Student: The target is a DUF6884 domain-containing protein from Bacillales.

Target sequence: MKRVCITPCGAKKIWDKDPEAGATRAQDVYIGAFAKASQRYAEAFFDRWIVLSAKHGVLFPDDRLTENYDVSFTSDPSSVITVARLREQWLARGLGDAEEVVVLGGKKYAVAVEKLFAGWEISPRISLPLQGAKGIGYMLQRLNQAVRQQCELQQLGNR

Starting binder: QEDVEEEIIEIFNEYVSGYEEEDEELIDLLFDWVESNPGRPFEREEEKRRAKEFLKMQKKRKRKR

All structures and changes in binding here are computed, not measured.

Trial 1 is F12T+G18F. Binder F12 rests on target I136 and G137, and G18 forms a backbone hydrogen bond with target K134. What happens?

Tutor: Predicted affinity decreases. F18 keeps the backbone bond, but T12 only grazes its partners. Losing the ring's hydrophobic cover may be the cost, though the substitutions aren't tested separately.

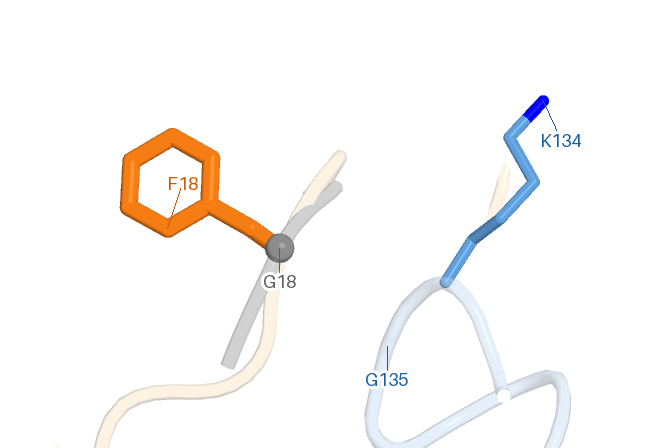
G18F near target K134 and G135, with the old side chain gray, the new one orange and target residues blue. These views use one predicted model apiece and draw its polar contacts as dashes; the description keeps to bonds found in a majority of the models.

Student: Trial 2 is I9T+E10S+D28L. I9 lies against target G137, L140 and Q141, and E10 brushes Q141. D28 contacts target K12 and G32 and hydrogen-bonds to A33's backbone.

Tutor: The calculation strongly disfavors it and finds no reliable binding arrangement. Making a hydrophobic contact polar while removing a hydrogen-bonding carboxylate could undermine both contacting helices.

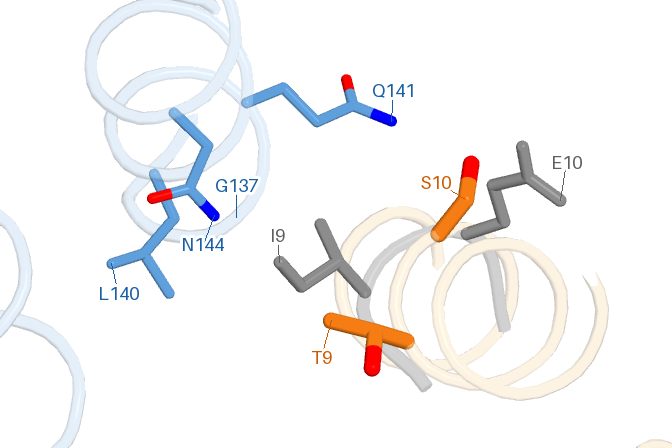
I9T+E10S laid onto the parent's pose, near target G137, L140, Q141 and N144.

Student: What about trial 3, Y19M+D23E? Y19 sits against target G106, I136 and M139, while D23 hardly reaches I136.

Tutor: Predicted affinity decreases. E23 contacts I136 and bonds to its backbone, but M19 has no stable partner, and binder E21 loses its hydrogen bonds to target S72 and T74. Those losses may outweigh the gain.

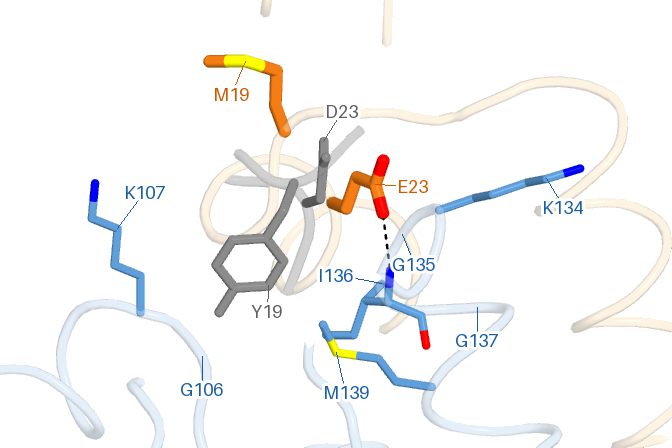
Y19M+D23E near target G106, I136 and M139.

Student: Trial 4 is K52E+K62I, in the third helix. Neither lysine has a lasting target contact.

Tutor: This is favored by the calculation and becomes the parent sequence. Both positions stay off the interface, while binder E6 loses its salt bridge to target R148 and E21 its bond to S72. The contacts don't explain the gain.

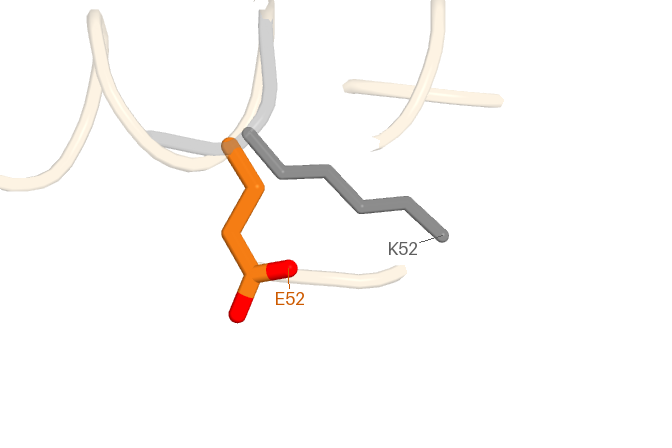
K52E, with no target residue close enough to draw.

Student: Trial 5 is E5L+I9T+N13L. E5 pairs with target R40 and hydrogen-bonds to N144. I9 meets G137, L140 and Q141. N13 lies on G137 and Y138, bonding to Y138's backbone and to Q141.

Tutor: There is a large decrease in predicted affinity. L5 disengages, T9 just brushes G137, and L13 stays against G137 and Y138 but cannot make asparagine's hydrogen bonds. The first helix probably needs its pattern of polar and hydrophobic groups.

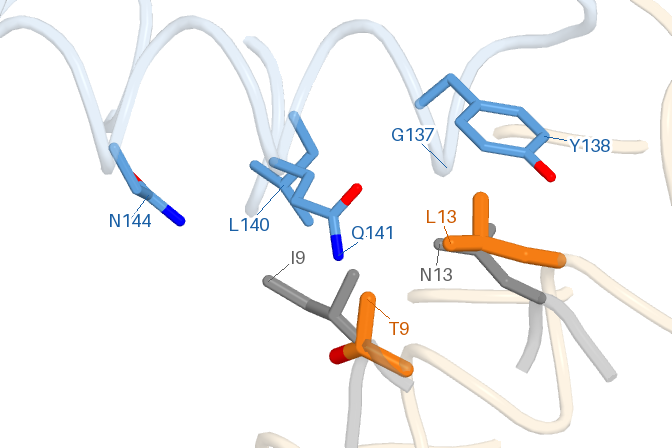
N13L+I9T near target G137, Y138, L140 and Q141.

Student: And trial 6, E6D+I27L+P41S? E6 now hydrogen-bonds to target Q141, I27 touches target L140, and P41 has no steady partner.

Tutor: Predicted affinity increases, so all three carry forward. D6 forms a salt bridge with R148, L27 reaches target A33 as well as L140, and S41 stays clear. Binder F31 gains L140, E21 regains S72, and G18's backbone bond moves from K134 to I136. Fuller hydrophobic packing and the charge pair may both help.

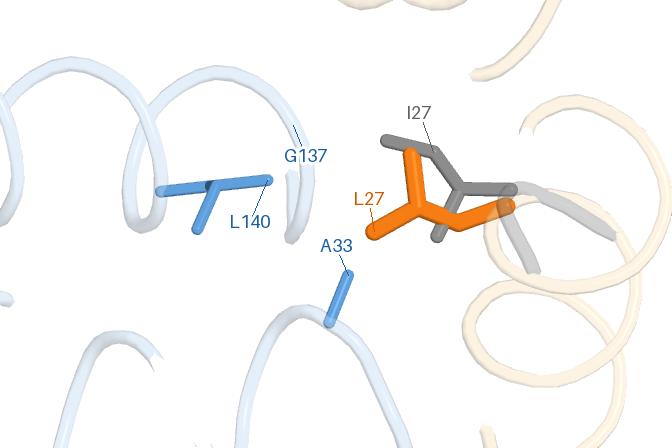
I27L near target A33, G137 and L140.

Student: Trial 7 is I8L+V16E+F54Y. None of these residues consistently touches the target.

Tutor: It is disfavored by the calculation. Only E16 gains a contact, with target Y138. Binder E20 and E35 find partners, but G18 loses its bond to I136, and Y19 leaves G135 and M139. A rearranged binder loop may be responsible.

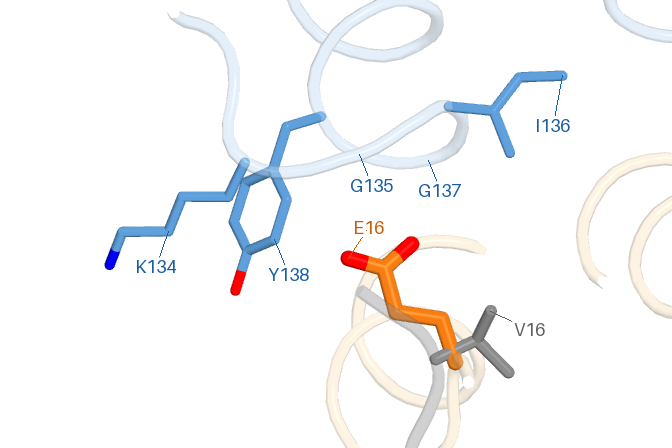
V16E near target K134, I136 and Y138.

Student: Trial 8 is D6E+E10D+Y19M. D6 pairs with target R148, E10 grazes Q141, and Y19 rests on K134, G135 and M139.

Tutor: Predicted affinity is about the same, and the parent sequence stays. E6 keeps the salt bridge, D10 bonds to Q141, and M19 covers G135 and M139. Methionine is tolerated here, so trial 3's loss may reflect D23E or the different parent.

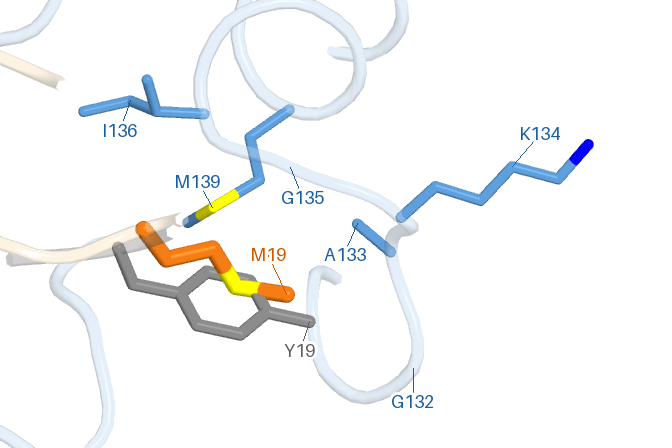
Y19M near target K134, G135 and M139.

Student: In trial 9, Y19N+E21D, that tyrosine changes along with E21, which hydrogen-bonds to target S72 and T74. How does it fare?

Tutor: The calculation shows no real preference. N19 loses contact, while D21 bonds to T74 and pairs with target K108. Binder E20 and E24 gain bonds to the target backbone, perhaps offsetting the losses, which include G18's bond to I136 and L27's contact with L140.

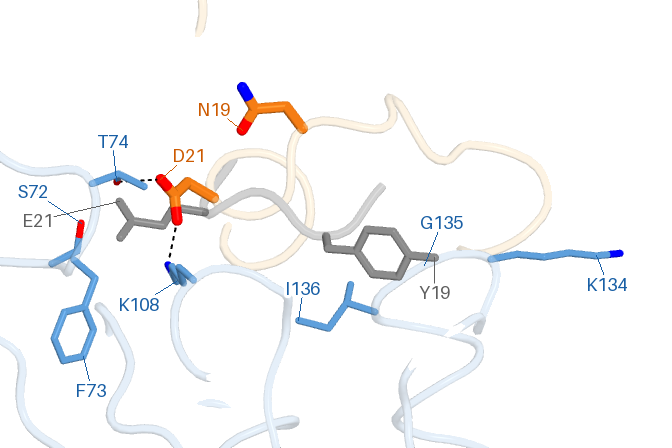
E21D+Y19N near target S72, T74, K108 and K134.

Student: Trial 10 is D6W+I9M+D28S. D6 pairs with target R148, and I9 meets G137, L140 and Q141. D28 touches target K12 and G32 and bonds to A33's backbone.

Tutor: Predicted affinity decreases. M9 keeps the same partners, but W6 lies on Q141 instead, S28 retains only the A33 bond, and binder E5 loses R40. Removing acids beside positive target residues is a plausible cause.

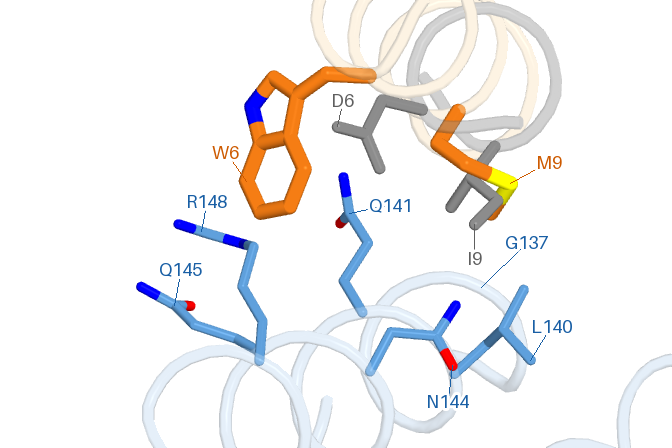
I9M+D6W near target L140, Q141 and R148.

Student: Trial 11 is I9L+Y19L+E24F. I9 and Y19 have the parent contacts already described, and E24 leans on target I136.

Tutor: This is strongly disfavored by the calculation. L9 loses G137, L19 touches I136 and M139, and F24 reaches target F34 and I136. Binder E5 and E21 lose their hydrogen bonds, suggesting that the new shapes shift the binder out of place.

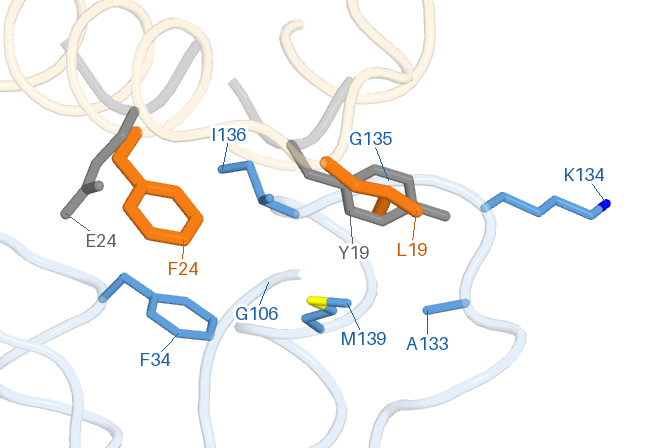
Y19L+E24F near target F34, I136 and M139.

Student: What of trial 12, E2Q+D6V+E24I? E2 touches target R148, D6 forms a salt bridge with it, and E24 contacts I136.

Tutor: Predicted affinity hardly changes. Q2 lets go, V6 only skims R148, I24 stays on I136, and binder E21 loses T74. Either the R148 contacts are dispensable or isoleucine's hydrophobic contact compensates.

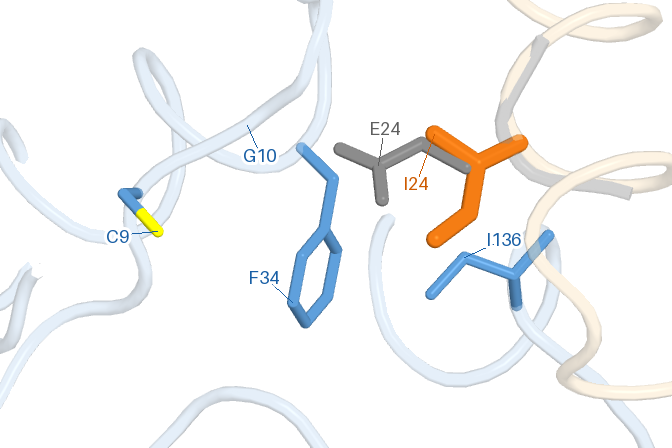
E24I near target F34 and I136.

Student: Trial 13 is E14Q+W33F+E43P. None of the three holds a contact with the target.

Tutor: The calculation favors it, making it the new parent sequence. The replacements also stay off the target, so contacts offer no explanation. An effect on the binder's own fold is possible, as proline can stiffen a loop.

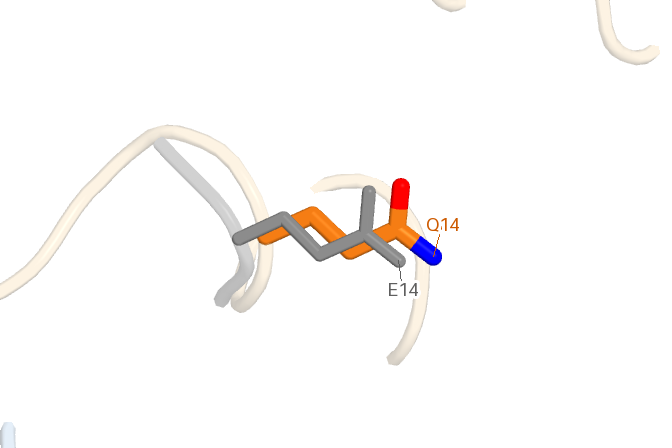
E14Q, with no target residue near enough to show.

Student: Trial 14 is F12W+N13Y+E24K. F12 covers target I136 and G137, N13 lies on G137 and Y138 and bonds to Y138's backbone, and E24 touches I136.

Tutor: Predicted affinity decreases sharply, and no dependable pose emerges. Glycine lets a helix approach closely, so larger rings may not fit over G137. The charge reversal could also hurt.

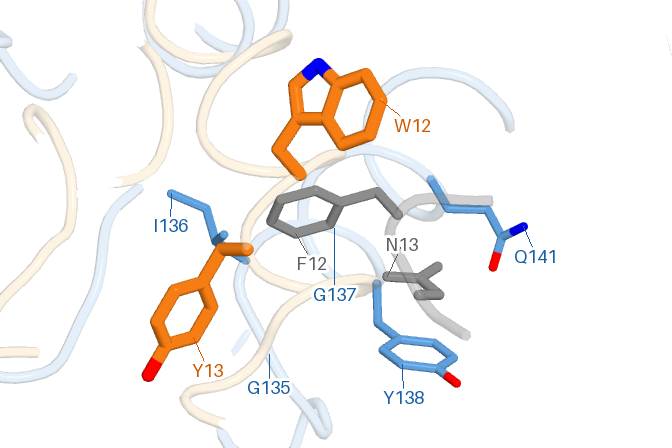
N13Y+F12W laid onto the parent's pose, near target I136, G137 and Y138.

Student: Trial 15 is E5R+I9F+E24W. E5 engages target R40 and N144, I9 sits on G137 and L140, and E24 on I136.

Tutor: It is heavily disfavored by the calculation. W24 spreads across target P8, F34, G105, Y109 and I136, but R5 has no partner and F9 trades G137 for Q141. Binder D6 loses R148, and L27 loses A33. Repulsion from R40 and excess bulk probably outweigh the added surface.

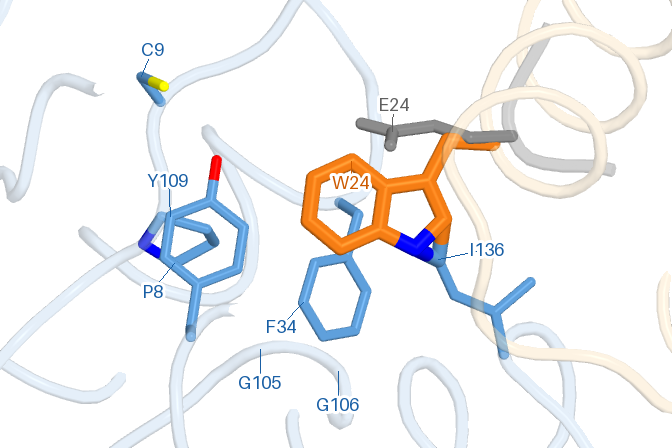
E24W near target P8, F34, Y109 and I136.

Student: Trial 16 is V16R+Y19D. V16 has no regular partner, and Y19 now touches just target M139.

Tutor: Predicted affinity decreases. R16 bonds to K134's backbone and a few contacts appear elsewhere, but D19 disengages. Asparagine also disengaged without a net penalty, so the new charges or the loss of valine may matter more.

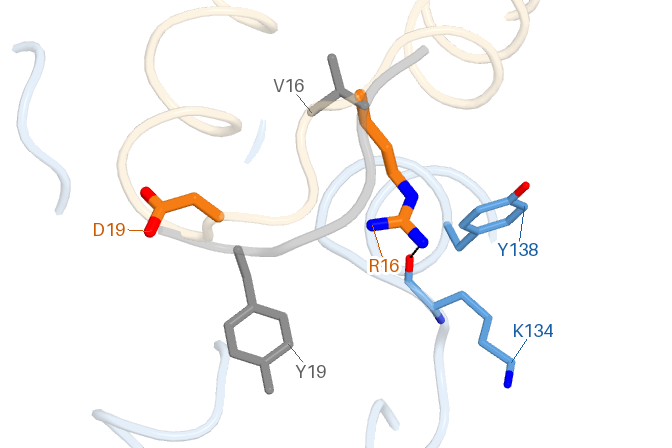
Y19D+V16R near target K134 and Y138, with the old binder laid onto the new pose.

Student: Trial 17 is Q1D+S17I+E21D. Q1 is free, and S17 grazes target K134. E21 bonds to S72 and T74 and pairs with K108.

Tutor: Predicted affinity is essentially unchanged, so the parent sequence stays. D1 remains free, I17 skims K134 and Y138, and D21 only brushes T74. Glutamate's polar contacts here may contribute little.

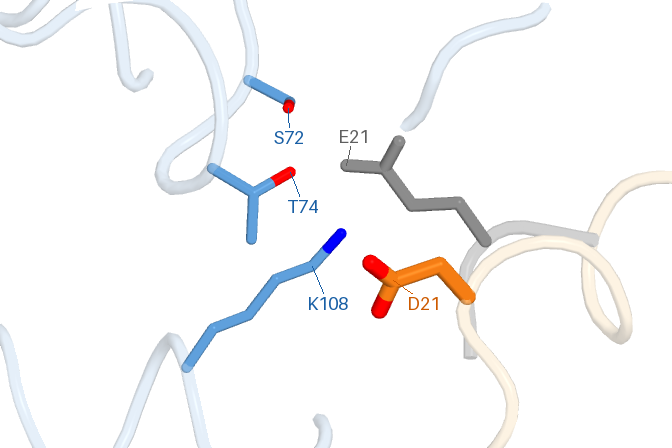
E21D near target S72, T74 and K108.

Student: Which design comes out best?

Tutor: The one from trial 13, which also carries the substitutions from trials 4 and 6. Its predicted affinity is far above the start's, and its interface is confidently modelled.

Final binder: QEDVEDEIIEIFNQYVSGYEEEDEELLDLLFDFVESNPGRSFPREEEKRRAEEFLKMQKKRIRKR

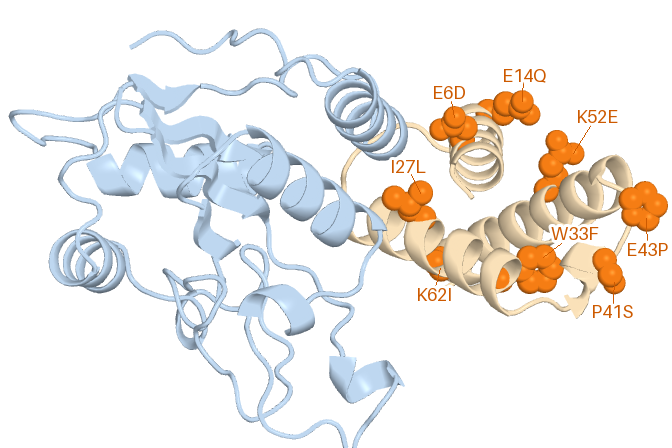
The final complex, with the target pale blue, the binder pale orange and the changed side chains as orange spheres.

Student: What does this target want from a binder?

Tutor: The predictions favor a close hydrophobic fit around target I136, G137, L140 and A33, supplied by binder I9, F12, L27 and F31. Around it, they favor N13 bonding to Y138's backbone, E5 facing R40 and N144, and D28 and D32 beside target K12. Binder G18 adds backbone bonds to K134 and I136. Positions 2, 6, 19 and 21 look more forgiving, and 24 accepts glutamate or isoleucine.

The calculation disfavors every variant that replaces E5, I9, F12, N13, V16 or D28, or puts a ring or lysine at 24. Substitutions always come in groups, so individual blame is uncertain, but the predictions argue against extra bulk over G137 and against removing the acids at 5 and 28.